A proline in a loop of 7,8-dihydroneopterin aldolase from Bacteroidales marked the site studied here. With the adjacent valine, it formed a small nonpolar patch among charged side chains. The binder was a 117-residue nanobody, numbered sequentially along its chain rather than by an antibody scheme. All structures and outcomes were computed predictions, not laboratory measurements.

Target sequence: MKSYIFLDRICFFAHHGVGEQETLAGNEFTVSLRLQVNIAPAMQTDDVADTVSYADVYEAVKAEMEVPSKLLEHVGGRIVKRLFGDFPQIENIELKLSKRNPPMGADIEAAGIEICISREATAIAT

Starting design: QVQLQESGGGLVQPGGSLRLSCAASGSSVSGANMGWYRQAPGKQREPVAISYLDEPPLYAEPVKGRFTISRDNAQNKVYLQMNSLKPEDTAVYYCWLTDLEGDLGSWGQGTQVTVSS

This is the structural model for those sequences.
Amino acid sequence: MKSYIFLDRICFFAHHGVGEQETLAGNEFTVSLRLQVNIAPAMQTDDVADTVSYADVYEAVKAEMEVPSKLLEHVGGRIVKRLFGDFPQIENIELKLSKRNPPMGADIEAAGIEICISREATAIAT
Amino acid sequence: QVQLQESGGGLVQPGGSLRLSCAASGSSVSGANMGWYRQAPGKQREPVAISYLDEPPLYAEPVKGRFTISRDNAQNKVYLQMNSLKPEDTAVYYCWLTDLEGDLGSWGQGTQVTVSS
């Protein structure tokens, strides 16, 4: 069995960006997560300790989103690192991080990054 | 984990000065990105100063020319020098940093700054 916990389209107002005015003014960001976690123990025990609490995941993501970075790639890296560190049960992370209505001169609704990464792959990067 | 403790706030008259301090433990302020946020009662946190590595600091428009962010690598501290203080600067001030490994420091209780006659 493969199982996942997800948080869909979490909205944040945050100060990520490369431009001075962009950074100081802030922008709307959206975070979506799909976390590979073996939930079979919790299916039997009905105990939150046997799974990953999506409320705890939200608080970890919120903490990282409150601190600015220039690049969404850097923010995404911080979120992935935090989640793997805080939640040992997570085997894989799928992250979508986007900035709404980016100041880039194009008529687009959002721009962003997607990360798909396993716990083993983070160890290889060092 | 990086842990942060803010200090140096207090009550000061308009036009006065304060120097806020942020002690970091668990990581070095050398090579870190860092900044200060403030939160007035009933309002959301807002950026005050942002110091990205190897770049000039960014300051929010209301504090430009009055506030200066700096770091002391030897004492592992981040500072915010606040001059020409105004009543609208009254808030709880919080520091943050991102270390070389990309870890976020914990937010402390903040330090209260009150500008009042």

Below, target residues are marked as such, and all others belong to the binder. Initially, Y37, I50, W96, L104 and W107 gathered around target V67 and P68. R45, E55, K64 and D103 formed salt bridges with target E66, K70, E20 and K81, respectively. Each candidate was compared with its parent, the best design at that point.

## Candidate 1

With I50->Y, G102->P and L104->M, recognition of the target was predicted to deteriorate. In the parent, I50 in CDR2 lay against target P68, and L104 in CDR3 against target A63, E64 and V67. The candidate could not be placed reliably, so its contacts were unknown.

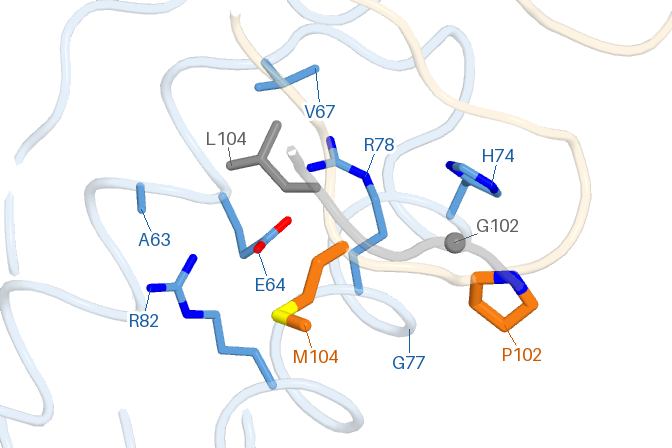
L104->M and G102->P near target A63, E64, V67 and R78, with old side chains gray, new ones orange and target residues blue. Only one of the repeated predictions is pictured each time, with dashes for its possible hydrogen bonds; the text goes by what most predictions agree on, which may be fewer bonds.

## Candidate 2

Predicted binding after Y52->E, E55->F and L104->F was far weaker, and no dependable pose emerged. In CDR2, Y52 had rested on target S69 and K70, while E55 paired with that lysine. Phenylalanine cannot form such a salt bridge, which may have contributed.

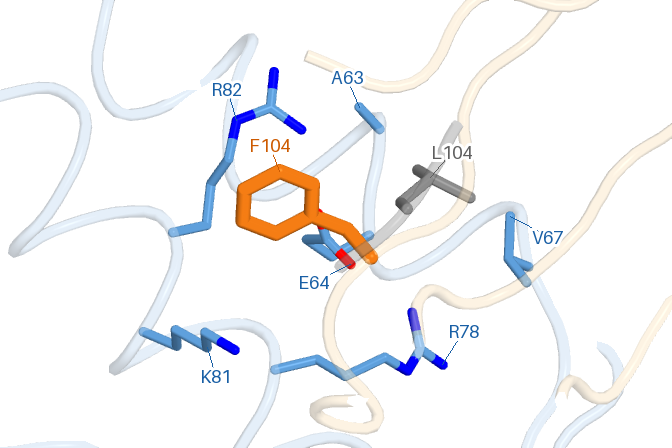
L104->F, overlaid on the parent's pose, near target A63, E64 and V67.

## Candidate 3

The CDR3 substitutions T98->F, E101->W and L104->N were computed to be strongly destabilizing for binding. The backbone of E101 had hydrogen-bonded to target K81, and L104 had covered target V67. Polar asparagine may have suited that valine poorly, but the new arrangement was uncertain.

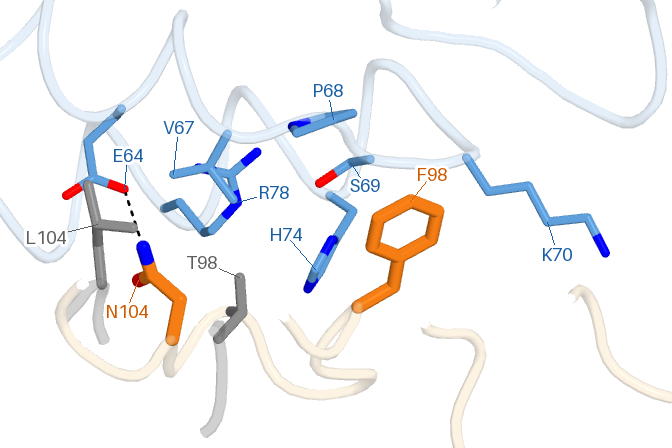
L104->N and T98->F beside target E64, V67, H74 and R78.

## Candidate 4

With Y52->W and Y59->F in CDR2, recognition was expected to improve. W52 kept the contacts with target S69 and K70 and also reached target P68, plausibly because its larger ring offered the proline more surface. Position 59 still only grazed the target, while T98 gained packing against target R78. Both substitutions were carried forward.

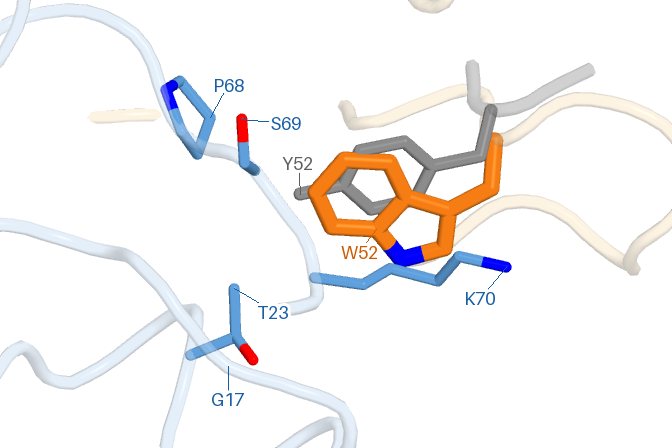
Y52->W beside target P68, S69 and K70.

## Candidate 5

Modelled binding after I50->L and L58->I was weaker. Position 50, which touched target L24 in this parent, shifted to target T23. Position 58 made the opposite exchange while keeping target E20. This reshuffling of CDR2 contacts did not explain the loss.

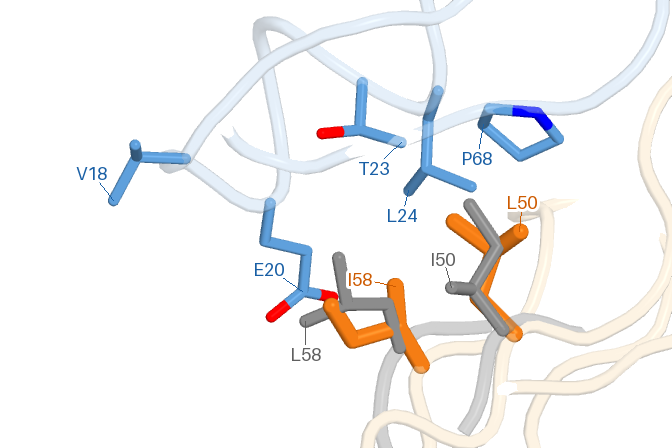
L58->I and I50->L near target E20, T23, L24 and P68.

## Candidate 6

For W52->S, E55->D, F59->Y and G102->D, the computed verdict was a large destabilization of binding. No pose was trustworthy. Serine probably could not replace the ring lying across target P68, S69 and K70, and the shorter aspartate may have reached target K70 less easily.

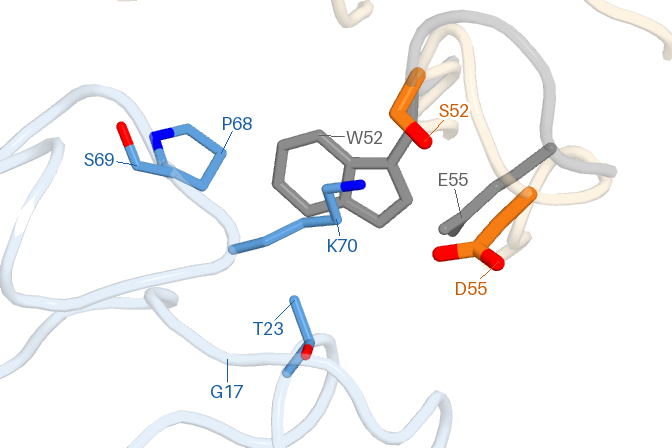
W52->S and E55->D, overlaid on the parent's pose, near target P68, S69 and K70.

## Candidate 7

With L58->I, T98->Y, G102->L and G105->P, recognition was predicted to improve. I58 held target E20 and T23 and added target L24. In CDR3, Y98 extended from target R78 to target V67 and H74, and P105 met target E64 and V67, where glycine had made no lasting contact. L102 had no steady partner.

Elsewhere, A60 gained target L24, while the hydrogen bonds from Y37 to target E66 and from E101 to target K81 disappeared. Broader packing seemingly outweighed these losses, although no substitution could be credited alone. All four were kept.

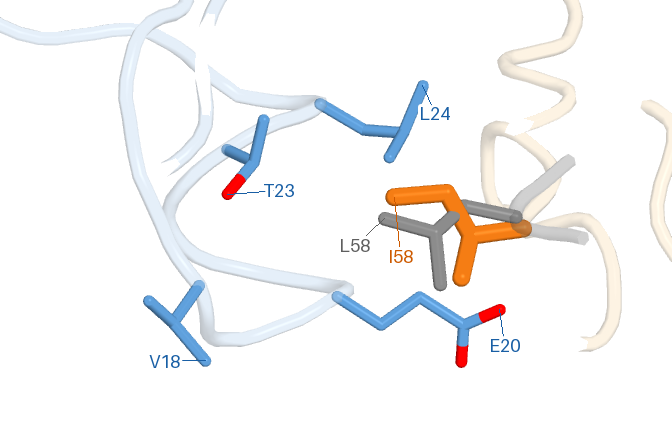
L58->I beside target E20, T23 and L24.

## Candidate 8

Predicted binding after D54->G, D103->F and L104->I was stronger. Position 103 in CDR3 gave up its salt bridge with target K81 but still lay against that residue, perhaps along the lysine's hydrocarbon stem. Positions 54 and 104 had no persistent contact before or after, so the contacts left the gain unexplained. This candidate became the parent.

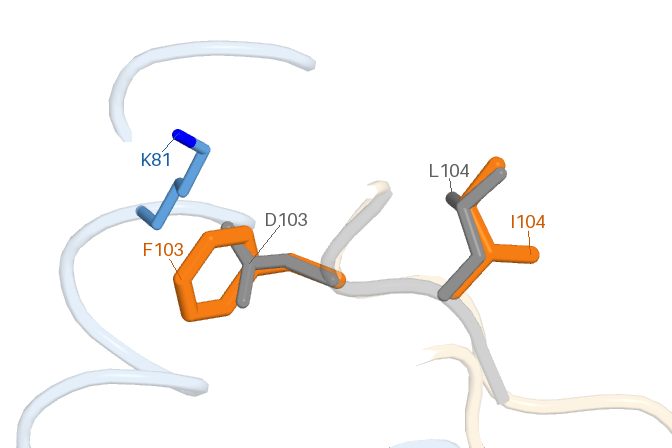
D103->F and L104->I with target K81.

## Candidate 9

The pair W52->Y and I58->N was modelled as strongly destabilizing for binding. Y52 retained target S69 and K70 but lost target P68, and N58 lost target T23. This agreed with a role for tryptophan's longer reach, although the polar side chain at 58 could also have been responsible.

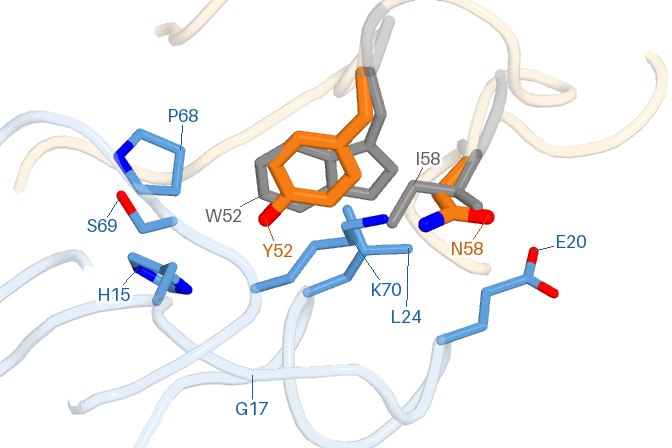
W52->Y and I58->N near target E20, L24, P68 and K70.

## Candidate 10

With A32->S, F59->Y, Y98->D and P105->G, recognition was expected to deteriorate. D98 formed a hydrogen bond with target H74 and a salt bridge with target R78, but left target V67, which G105 only brushed. Position 59 lost the parent's backbone hydrogen bond to target E20, and S32 in CDR1 made no steady contact. F103 moved from target K81 to target H74. The new polar bonds apparently did not repay the losses.

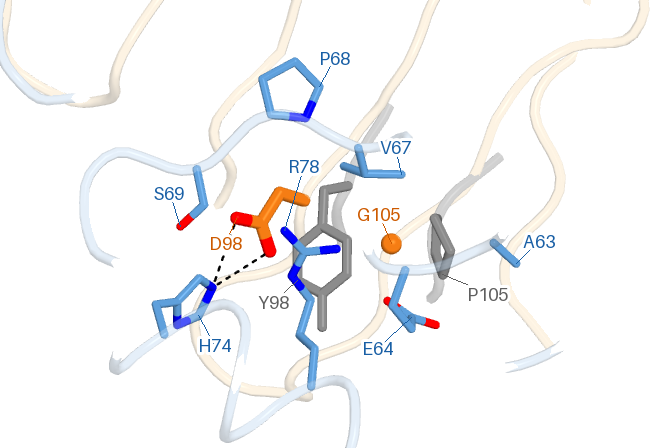
Y98->D and P105->G near target E64, V67, H74 and R78.

## Candidate 11

Computed binding after W96->D and F103->L was far weaker, and the binder's position became uncertain. W96 in CDR3 had covered target V67 and P68, a nonpolar surface likely to suit a small, charged side chain poorly. The ring against target K81 was removed as well.

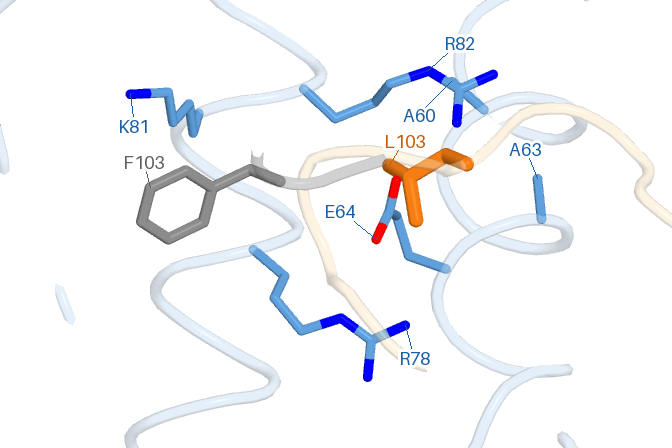
F103->L, overlaid on the parent's pose, near target R78, K81 and R82.

## Candidate 12

For I50->A, W52->Y, F103->E and P105->H, the predicted verdict was sharply destabilizing for binding. Both CDR2 side chains on target P68 became smaller, and those on target K81 and V67 became more polar. Reduced nonpolar packing was a possible cause, but no reliable pose showed it.

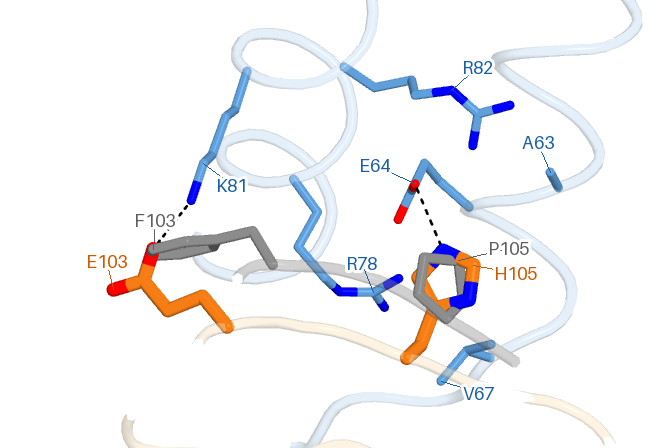
P105->H and F103->E near target E64, V67 and K81.

## Candidate 13

With I50->F, W96->E, Y98->R and F103->N, recognition was predicted to deteriorate severely. Charged or polar groups replaced the rings that had covered target V67, P68, H74, R78 and K81, which probably mattered. The new contacts could not be assigned with confidence.

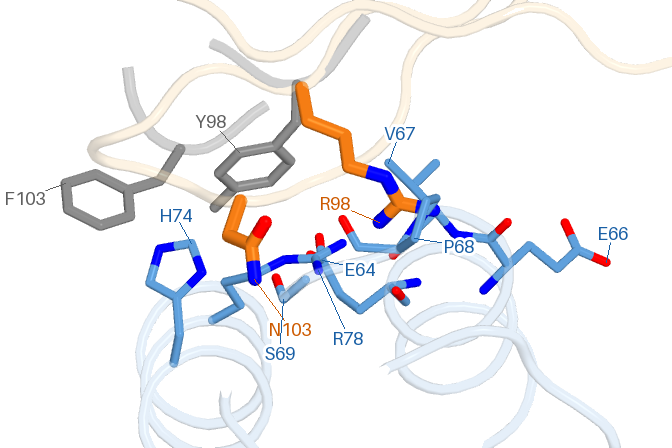
Y98->R and F103->N, overlaid on the parent's pose, near target V67, H74 and R78.

## Candidate 14

Modelled binding after W96->Y and Y98->S was much weaker. Y96 still lay on target V67 and P68, whereas S98 lost target H74 and R78 and hardly reached the valine. The contacts thus pointed toward position 98, without excluding a cost from the smaller ring at 96.

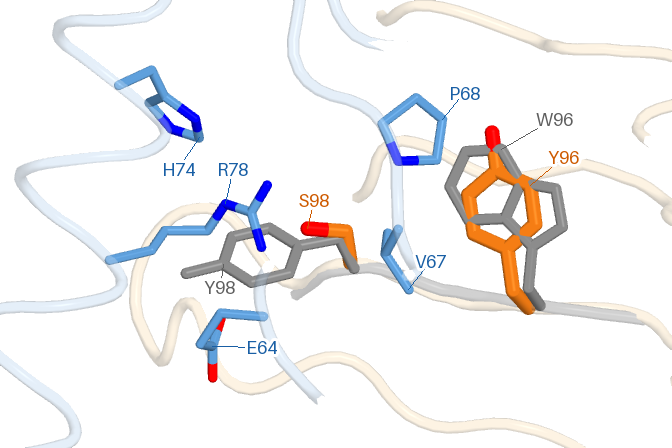
Y98->S and W96->Y beside target V67, P68, H74 and R78.

## Candidate 15

Together, W96->V, L100->V, F103->Y and P105->M were computed to destabilize binding greatly, leaving no credible pose. Valine, although nonpolar, may have been too small to span target V67 and P68 as W96 had. Methionine also lacked the backbone restraint that P105 had provided beside target E64 and V67.

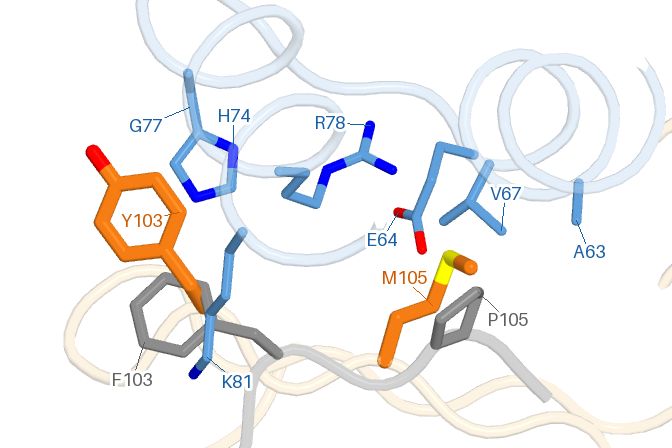
P105->M and F103->Y near target E64, V67 and K81.

## Candidate 16

With Y98->D, E101->R and P105->G, recognition was expected to worsen. As in candidate 10, D98 bonded to target H74 and R78, while positions 98 and 105 largely released target V67. F59 lost its backbone bond to target E20, and position 101 had no steady contact in either form. Charge pairing again seemed a poor exchange for packing.

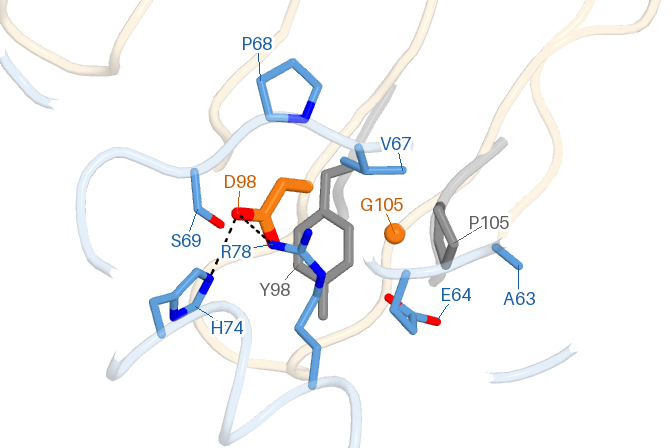
Y98->D and P105->G beside target E64, V67, H74 and R78.

## Candidate 17

Predicted binding after Y98->R and P105->N was far weaker. R98 kept the tyrosine's neighbours and hydrogen-bonded to target H74, but brought a positive charge close to target R78. N105 stayed on target V67 and hydrogen-bonded to target E64, while F59 lost its bond to target E20. Repulsion and a looser loop may have outweighed the added bonds.

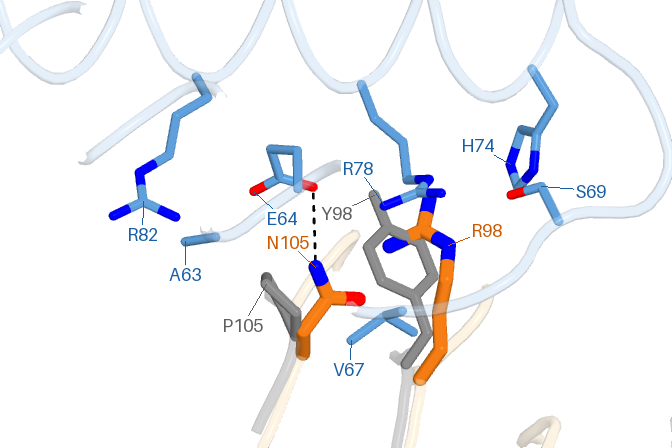
Y98->R and P105->N near target E64, V67, H74 and R78.

## Candidate 18

For E55->R, W96->F, L100->I and F103->Y, the computed verdict was strongly destabilizing for binding. Arginine put a like charge where E55 had paired with target K70, and the ring over target V67 and P68 shrank. Either could have contributed, but the complex was too uncertain to tell.

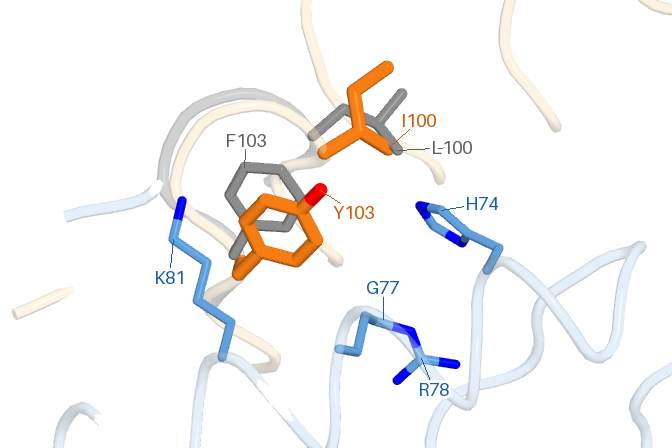
F103->Y and L100->I near target H74, R78 and K81.

## Final design and preferences of the site

Candidate 8 was the best design overall, with a confidently modelled interface and predicted binding far better than the starting design's. It carried Y52->W, D54->G, L58->I, Y59->F, T98->Y, G102->L, D103->F, L104->I and G105->P.

Final sequence: QVQLQESGGGLVQPGGSLRLSCAASGSSVSGANMGWYRQAPGKQREPVAISWLGEPPIFAEPVKGRFTISRDNAQNKVYLQMNSLKPEDTAVYYCWLYDLELFIPSWGQGTQVTVSS

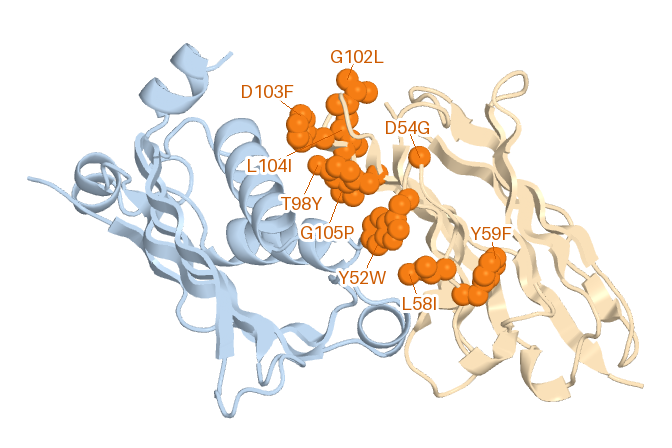
The whole final complex, with the target pale blue, the binder pale orange and side chains that differ from the start as orange spheres.

Because substitutions always came in groups, preferences at single positions remained inferences. The predictions favored broad nonpolar coverage of target V67 and P68, supplied by isoleucine at 50, tryptophans at 52, 96 and 107, and proline at 105. They also favored a tyrosine at 98 spanning target V67, H74 and R78. Around this core, the preferred design placed an aliphatic side chain at 58 against target T23 and L24, and phenylalanine at 103 against target K81. It kept the salt bridges from E55 to target K70 and from K64 to target E20.

The predictions disfavored candidates that shrank W52 or W96, removed the negative charge at 55, or put a positive charge at 98 beside target R78. They also disfavored trading the packing of Y98 and P105 for polar contacts, even when new hydrogen bonds or a salt bridge formed.